Swapping residues in an antibody against a PEGA domain protein

The target was a PEGA domain-containing protein from Pseudomonadota, possibly just one domain of it. The site spanned several strands and their neighbouring loops, mixing hydrophobic, polar and charged side chains.

Target sequence: MEYVKITFPTNRLVYIDGEQNGCTNEVLRVDAGSHIFELGNLENYRPSSRKVLVQDTTVLEPLEIAFYRKDA

Starting antibody Fv: VH: QVQLVQSGAEVKKPGASVKVSCKASGYTSTNYLMHWVRQAPGQGLEWMGWIYFDKGTTNYTQMFQGRVTMTRDTSISTAYMEVSRLRSDDTAVYYCARDGGETIVGHYFLVWGKGTTVTVSS VL: QSALTQPPSASGSPGQSVTISCTGTSSDVIDLDLVSWYQQHPGKAPKLMIYEANKRASGVPDRFSGSKSGNTASLTVSGLQAEDEADYYCSSRLEGLKYVFGGGTKLTVL

Co-folded model of the target and the binder:
């Protein structure tokens, strides 16, 4: 069991491997291994997705995965 | 260059299953999505789903949920797509297509197989 | 109906320009920055022409161009040639890493 924190200036839905799983700026639980992360509401964020290998995390030290606004 | 080599044409009866293979050559990474797209005679392209070749996770269009299974064998760089409980309206050309992205998902279909014709007739 | 709408046909004479539209019928769910365009000749697999709305794929001549405005993406073929006669499909992603194709446009060179 691994832990990630998807960051973005506002709260958005998070999709992991195409399945809805919590929101940005929260600590989320995910299985170890490679995953594809994206946000809900397809507008105004970059990159459009991220392929990330998730391993060796804790709830206190989650892997941070950043997304940014396109217009910023 | 990456090439996608698909298995040969299949003729099936209603109620049977079909499994199509798609071998990737000229590419050593497993960090890509393989999509499956079908096209019935005289019709347009229809996206069916993808498999993440590295992890083996899948995502299917709602219409095919429960009838489609996508798998892969990383040791021979081959993706598989199986449709069960075949109906006559499953008659189509089935294509595999690789996503264009490397470190991110590209969201476009860069390399296509030549297609596998599946005919379902009684 | 697809979430992407294309005209069923388009036509032009050699040397002219033709524009094929691809309109998102649910603008909230279509990312027009990620529209891609495919050319398909009879009996052949589709070929990527344009990705990310306006980027040409490798080996595609610059007479093929893509653009977007509002909820509509467009493929423009300038200097129309006989070999451009084919079916053309747009595609984009949907929420949840899903994908959709437009219904296709048969381009006829007169």
């Amino acid at each position: 069991m691994e832990y990630v924190k998807i960051t973005f200036p506002t709260n958005r839905l998070v999709y992991i491997d195409g399945e809805q799983n919590g929101c940005t700026n929260e600590v989320l639980r995910v299985d170890a291994g490679s995953h594809i992360f994206e946000l809900g509401n397809l507008e105004n964020y970059r990159p459009s997705s991220r392929k990330v290998l998730v391993q060796d995390t804790t709830v206190l030290e989650p892997l941070e995965i950043a997304f940014y606004r396109k217009d910023a | 260059q990456v090439q996608l080599v698909q298995s040969g044409a299949e003729v099936k009866k209603p109620g049977a299953s079909v499994k199509v293979s798609c071998k990737a050559s000229g590419y050593t990474s497993t960090n890509y999505l393989m999509h499956w797209v079908r096209q019935a005679p005289g019709q347009g392209l229809e996206w069916m789903g993808w498999i993440y070749f590295d992890k083996g996770t899948t995502n299917y269009t709602q219409m095919f949920q429960g009838r489609v299974t996508m798998t892969r064998d990383t040791s021979i760089s081959t993706a598989y797509m199986e449709v069960s409980r075949l109906r006559s309206d499953d008659t189509a050309v089935y294509y595999c297509a690789r996503d264009g992205g490397e470190t991110i998902v590209g969201h476009y279909f860069l390399v296509w197989g030549k297609g596998t014709t599946v005919t379902v007739s009684s | 109906q697809s979430a992407l709408t294309q005209p069923p046909s388009a036509s032009g004479s050699p040397g002219q320009s033709v524009t094929i539209s691809c309109t998102g019928t649910s603008s909230d769910v279509i990312d027009l920055d990620l529209v891609s365009w495919y050319q398909q000749h009879p009996g052949k697999a589709p070929k990527l022409m344009i990705y990310e709305a306006n980027k040409r794929a490798s080996g595609v001549p610059d007479r093929f161009s893509g653009s977007k405005s509002g909820n509509t993406a467009s493929l423009t073929v300038s200097g129309l040639q006989a070999e451009d006669e084919a079916d053309y499909y747009c595609s984009s992603r949907l929420e949840g890493l899903k994908y959709v194709f437009g219904g296709g446009t048969k381009l006829t060179v007169l």

The prefixes H: and L: mark the antibody's heavy and light chains, and unprefixed residues belong to the target. Numbering is sequential along each chain. Every structure and binding effect here was predicted by computer, and none was measured at the bench.

At the start, the heavy chain lay over I36 and reached along S48, S49 and K51, while the light chain faced Y15, E38 and L42. Each mutant was built from, and compared with, the best design so far: the incumbent.

Mutant 1. L:G96K replaced a CDR-L3 glycine that grazed Y15, G18 and E38. Computed binding went down sharply. The antibody could no longer be placed reliably on the target. A long, charged side chain may not fit here, or the loop may depend on glycine's backbone freedom.

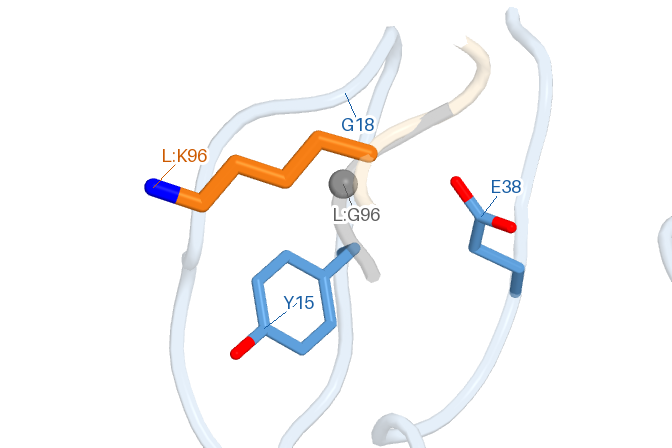
L:G96K beside Y15, G18 and E38, with the old side chain gray, the new one orange and target residues blue. The close-ups each come from a single predicted structure, whose polar contacts are dashed; a bond that most other predictions lack is treated as absent in the text.

Mutant 2. H:T103E changed a CDR-H3 threonine at the edge of K51. The predicted effect was positive, and this became the incumbent. Glutamate also made only marginal contact with K51. Longer-range attraction between their opposite charges might explain the gain, though no salt bridge appeared.

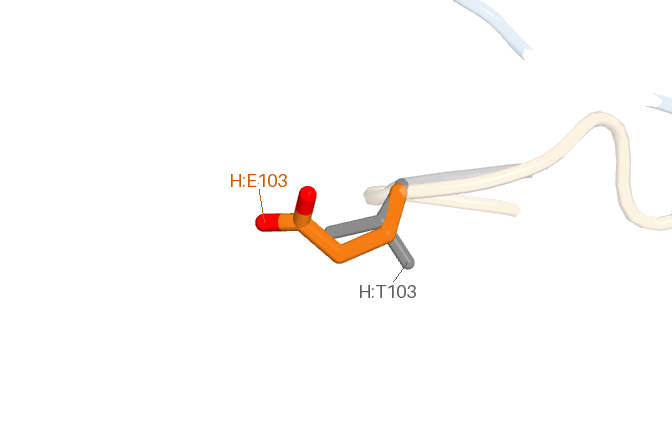
H:T103E, with no target residue close enough to draw.

Mutant 3. L:L97R altered a CDR-L3 leucine that rested against I36 and E38 and hydrogen-bonded to E38 through its backbone. The mutant badly underperformed in silico, yielding no trustworthy model of the complex. Arginine might seem a natural partner for E38, but this spot probably needs compact hydrophobic packing more than another charge.

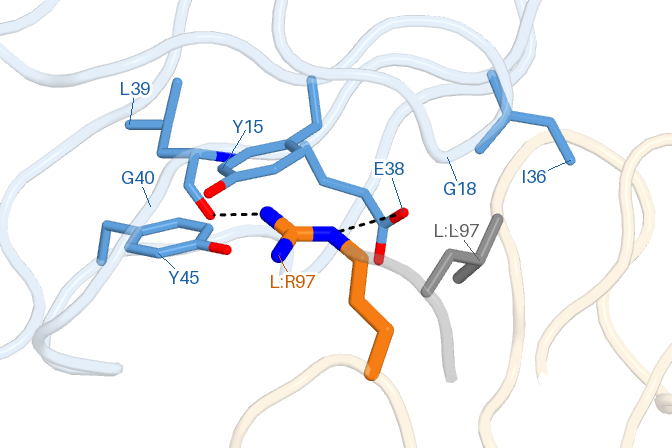
L:L97R among target residues including Y15, I36, E38 and Y45.

Mutant 4. H:K55S + H:E102Y + H:V105T + L:G96T spanned three loops. H:K55 had hydrogen-bonded to H35, the H:E102 backbone had bonded to K51, H:V105 had nestled against I36, S49 and K51, and L:G96 had skimmed Y15. The predicted effect was strongly negative. Serine lost H35 and tyrosine only brushed K51. H:T105 bonded to S49 but left I36, while L:T96 pressed on Y15. A new salt bridge from H:D99 to K51 was evidently not enough to compensate. Lost packing and crowding are both plausible causes, but no single swap can be blamed.

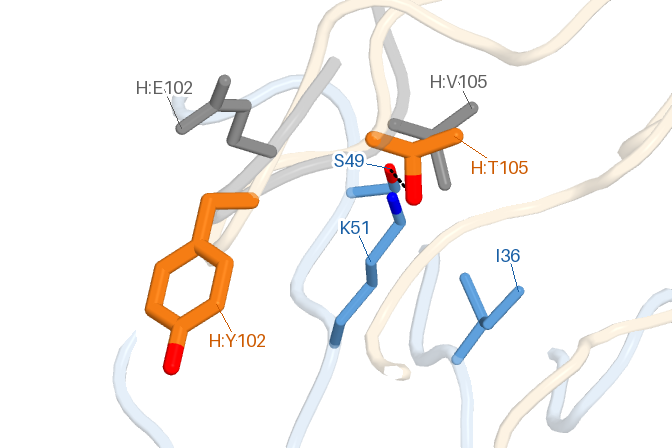
H:V105T and H:E102Y with I36, S49 and K51.

Mutant 5. H:Y52Q + H:I104E + L:S27G + L:L97E replaced the tyrosine lying across S34, H35 and I36, the isoleucine against P47 and S49, a serine near E43, and the leucine on I36 and E38. Computed binding went far down, and no dependable pose emerged. Three packing residues had turned polar or charged together, and L:E97 may also have been repelled by E38.

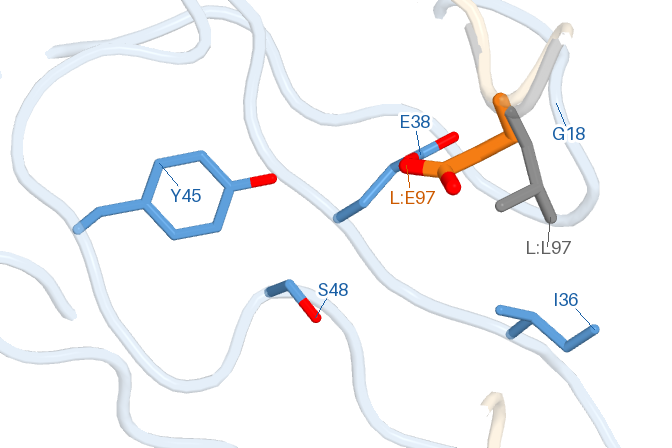
L:L97E laid onto the incumbent's pose, near G18, I36, E38, Y45 and S48.

Mutant 6. H:V105I enlarged the CDR-H3 valine that touched I36, S49 and K51 and made a backbone hydrogen bond to S49. It underperformed the incumbent in silico. Isoleucine kept only the I36 contact, and H:L33 lost its own hold on I36. With threonine also part of an unfavorable combination, the space may suit both valine's size and its nonpolar character.

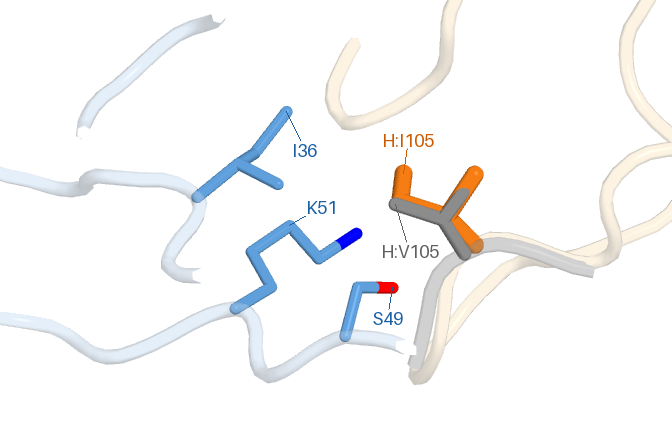
H:V105I next to I36, S49 and K51.

Mutant 7. L:L32Y swapped a CDR-L1 leucine that had no lasting contact with the target. Computed binding went up, so the swap joined H:T103E in the incumbent. Tyrosine made no lasting contact either, leaving the gain unexplained by the interface.

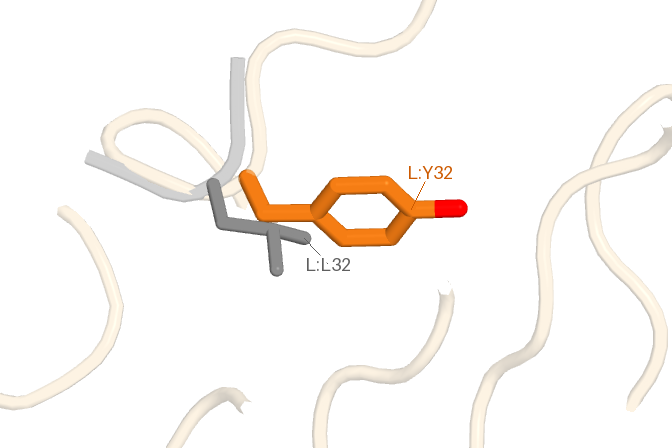
L:L32Y, with no target residue within drawing range.

Mutant 8. H:E103F + H:I104L + L:V29A + L:R93T changed two peripheral residues, H:E103 by K51 and L:V29 by N41 and L42, along with the isoleucine on P47 and S49. L:R93 had formed a salt bridge with E38, leaned on L42, and hydrogen-bonded to Y45 and the S48 backbone. The predicted effect was severely negative, and the complex's arrangement became uncertain. Losing the arginine's network is a likely contributor, although it was not tested alone.

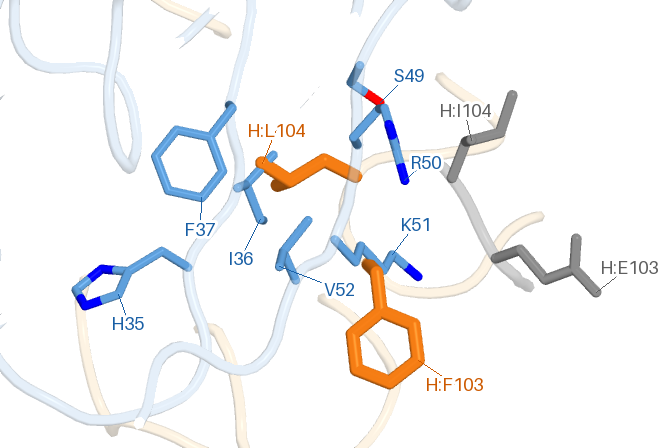
H:I104L and H:E103F overlaid on the incumbent's pose, with residues including I36, S49 and K51.

Mutant 9. H:T57I replaced a CDR-H2 threonine that just reached D17. Computed binding went down. Isoleucine settled against D17, but H:Y52 and H:K55 stopped packing against H35, and H:D54 lost its hydrogen bond to S34. H:K55 gained one to the S34 backbone, suggesting a loop shift that cost more than it returned in this setting.

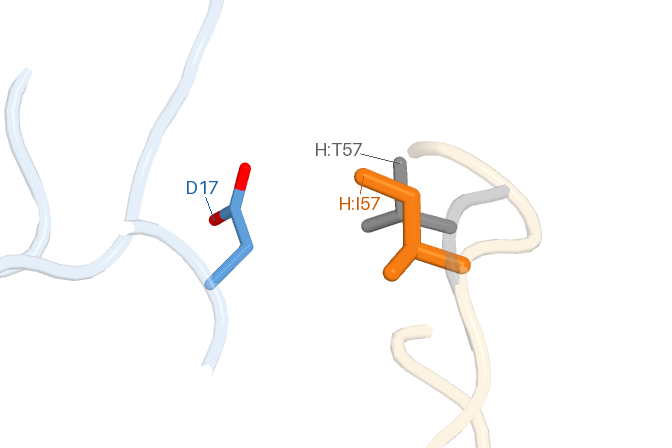
H:T57I alongside D17.

Mutant 10. H:Y32S trimmed a CDR-H1 tyrosine on the fringe of K51. The predicted effect was neutral, and the incumbent stayed. Serine remained on that fringe, while H:T57 gained packing with D17 and H:Y52 lost it with H35. The ring at H:32 apparently contributed little.

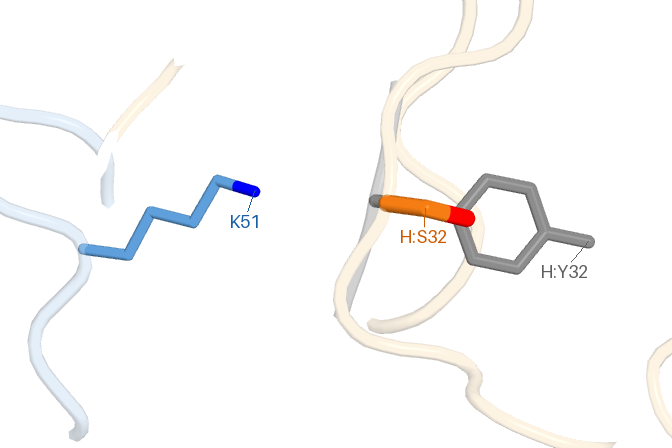
H:Y32S near K51.

Mutant 11. H:G101S + H:I104D + L:L34P + L:G96L altered the isoleucine against P47 and S49 and three lightly engaged residues: H:G101 by K51, L:L34 by S48, and L:G96 by Y15, G18 and E38. In silico it underperformed by a wide margin, with no reliable placement on the target. Filling the L:G96 position could have been enough, judging from mutant 1, but the other swaps may share responsibility.

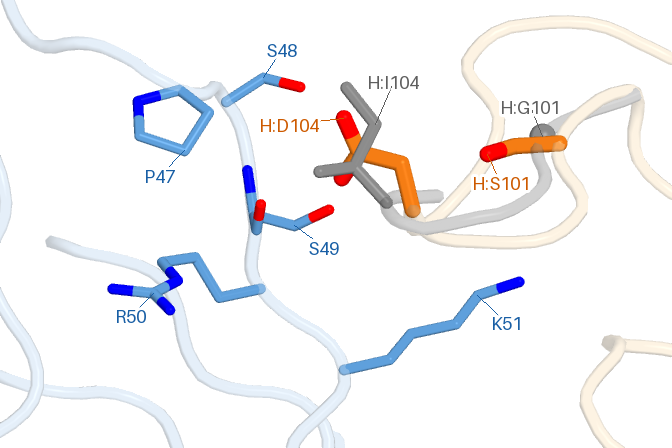
H:I104D and H:G101S set on the incumbent's pose, beside P47 through K51.

Mutant 12. H:I104V + L:D33L + L:R93N + L:L97I reshaped two packing residues, H:I104 on P47 and S49 and L:L97 on I36 and E38. It also replaced the salt-bridge partners of K70 (L:D33) and E38 (L:R93). Computed binding went down steeply, and the pose was too uncertain to read. Removing both charges is a plausible cause, though the subtler shape changes cannot be cleared.

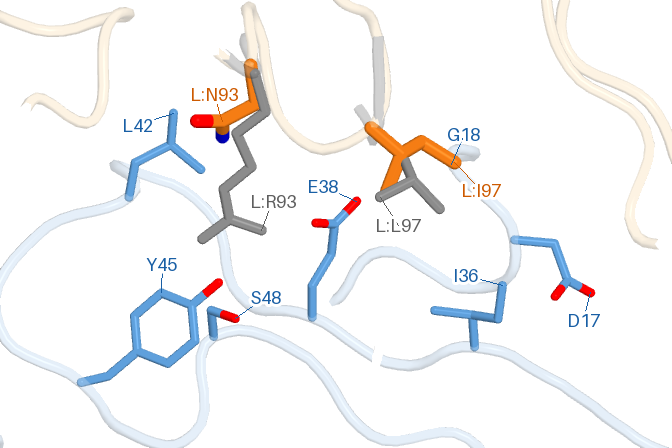
L:L97I and L:R93N mapped onto the incumbent's pose, with residues including I36, E38, L42 and Y45.

Mutant 13. L:G96I put a branched hydrophobic residue in place of the glycine bordering Y15, G18 and E38. The predicted effect was strongly negative. Isoleucine packed against Y15, G18 and G40, but L:R93 lost L42 and Y45 while picking up E43, and L:D31 lost a salt bridge to K70. The added bulk seems to have won local contacts by disturbing its neighbours.

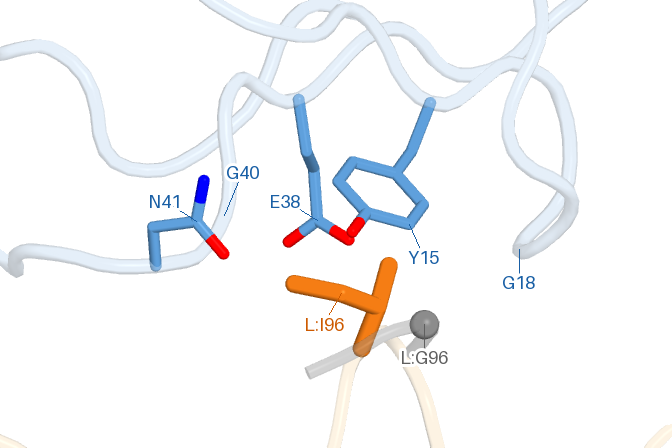
L:G96I with Y15, G18, E38, G40 and N41.

Mutant 14. H:T57I + H:G101P + L:L34Q + L:R93K changed three residues that lightly touched D17, K51 and S48, respectively, plus the arginine engaging E38, L42, Y45 and S48. It outperformed the incumbent in silico, and all four swaps were carried forward. Lysine kept only the E38 salt bridge, glutamine packed against S48, and H:H107 gained a hydrogen bond to S49. H:I57 merely brushed D17. Proline had no steady contact but may have stiffened CDR-H3. Credit cannot be divided, and H:T57I, unfavorable alone, was either outweighed or acted differently in this company.

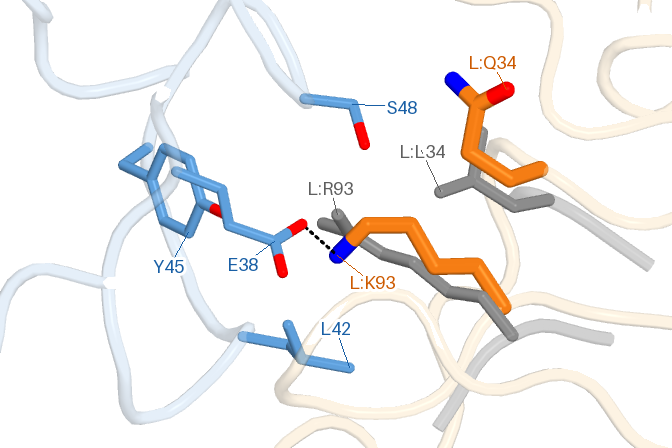
L:R93K and L:L34Q facing E38, L42, Y45 and S48.

Mutant 15. L:V29P replaced a CDR-L1 valine that skirted L42. Computed binding held about level, so the swap was not kept. Proline lay against N41 and L42, while L:E95 traded its hydrogen bond with Y15 for one to the N41 backbone. The gains and losses may have cancelled.

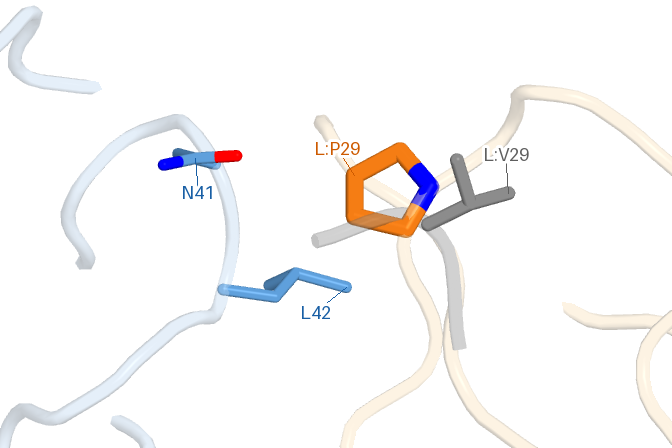
L:V29P beside N41 and L42.

The best design overall was mutant 14, carrying H:T57I + H:G101P + H:T103E + L:L32Y + L:L34Q + L:R93K. It far outperformed the starting antibody in silico, and its interface was predicted with confidence.

Final sequence: VH: QVQLVQSGAEVKKPGASVKVSCKASGYTSTNYLMHWVRQAPGQGLEWMGWIYFDKGITNYTQMFQGRVTMTRDTSISTAYMEVSRLRSDDTAVYYCARDGPEEIVGHYFLVWGKGTTVTVSS VL: QSALTQPPSASGSPGQSVTISCTGTSSDVIDYDQVSWYQQHPGKAPKLMIYEANKRASGVPDRFSGSKSGNTASLTVSGLQAEDEADYYCSSKLEGLKYVFGGGTKLTVL

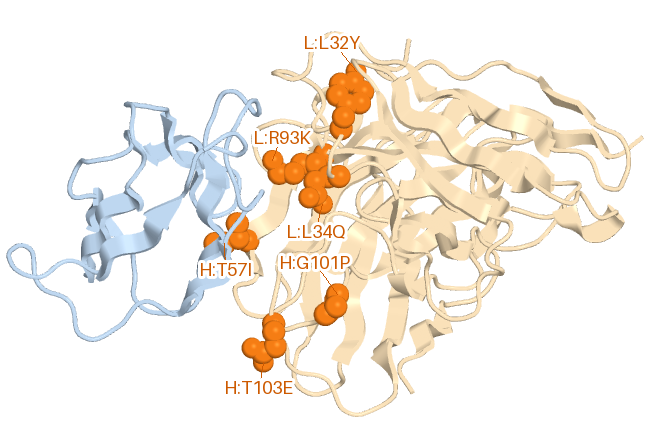
The final complex, with the target pale blue, the antibody pale orange and side chains that differ from the start as orange spheres.

For this target, the predictions favored hydrophobic cover over I36, supplied by H:L33, H:Y52, H:V105 and L:L97. Single swaps supported valine over isoleucine at H:105 and leucine over arginine at L:97. They also favored a positive residue at L:93 to pair with E38, with lysine serving in the best design. Around that centre, the modelled interface matched L:D33 with K70, L:E95 with Y15, and H:H107 with S48 and S49, while heavy-chain backbone groups held K51 and an acidic H:103 helped nearby.

The predictions argued against replacing L:G96, since every mutant with a side chain there fared far worse, even when it added contacts. Combinations that made H:I104 acidic or left L:93 uncharged were also disfavored, though those swaps were never isolated. The preferred binder kept its central packing and salt bridges, and its single-swap gains came from positions with little or no target contact.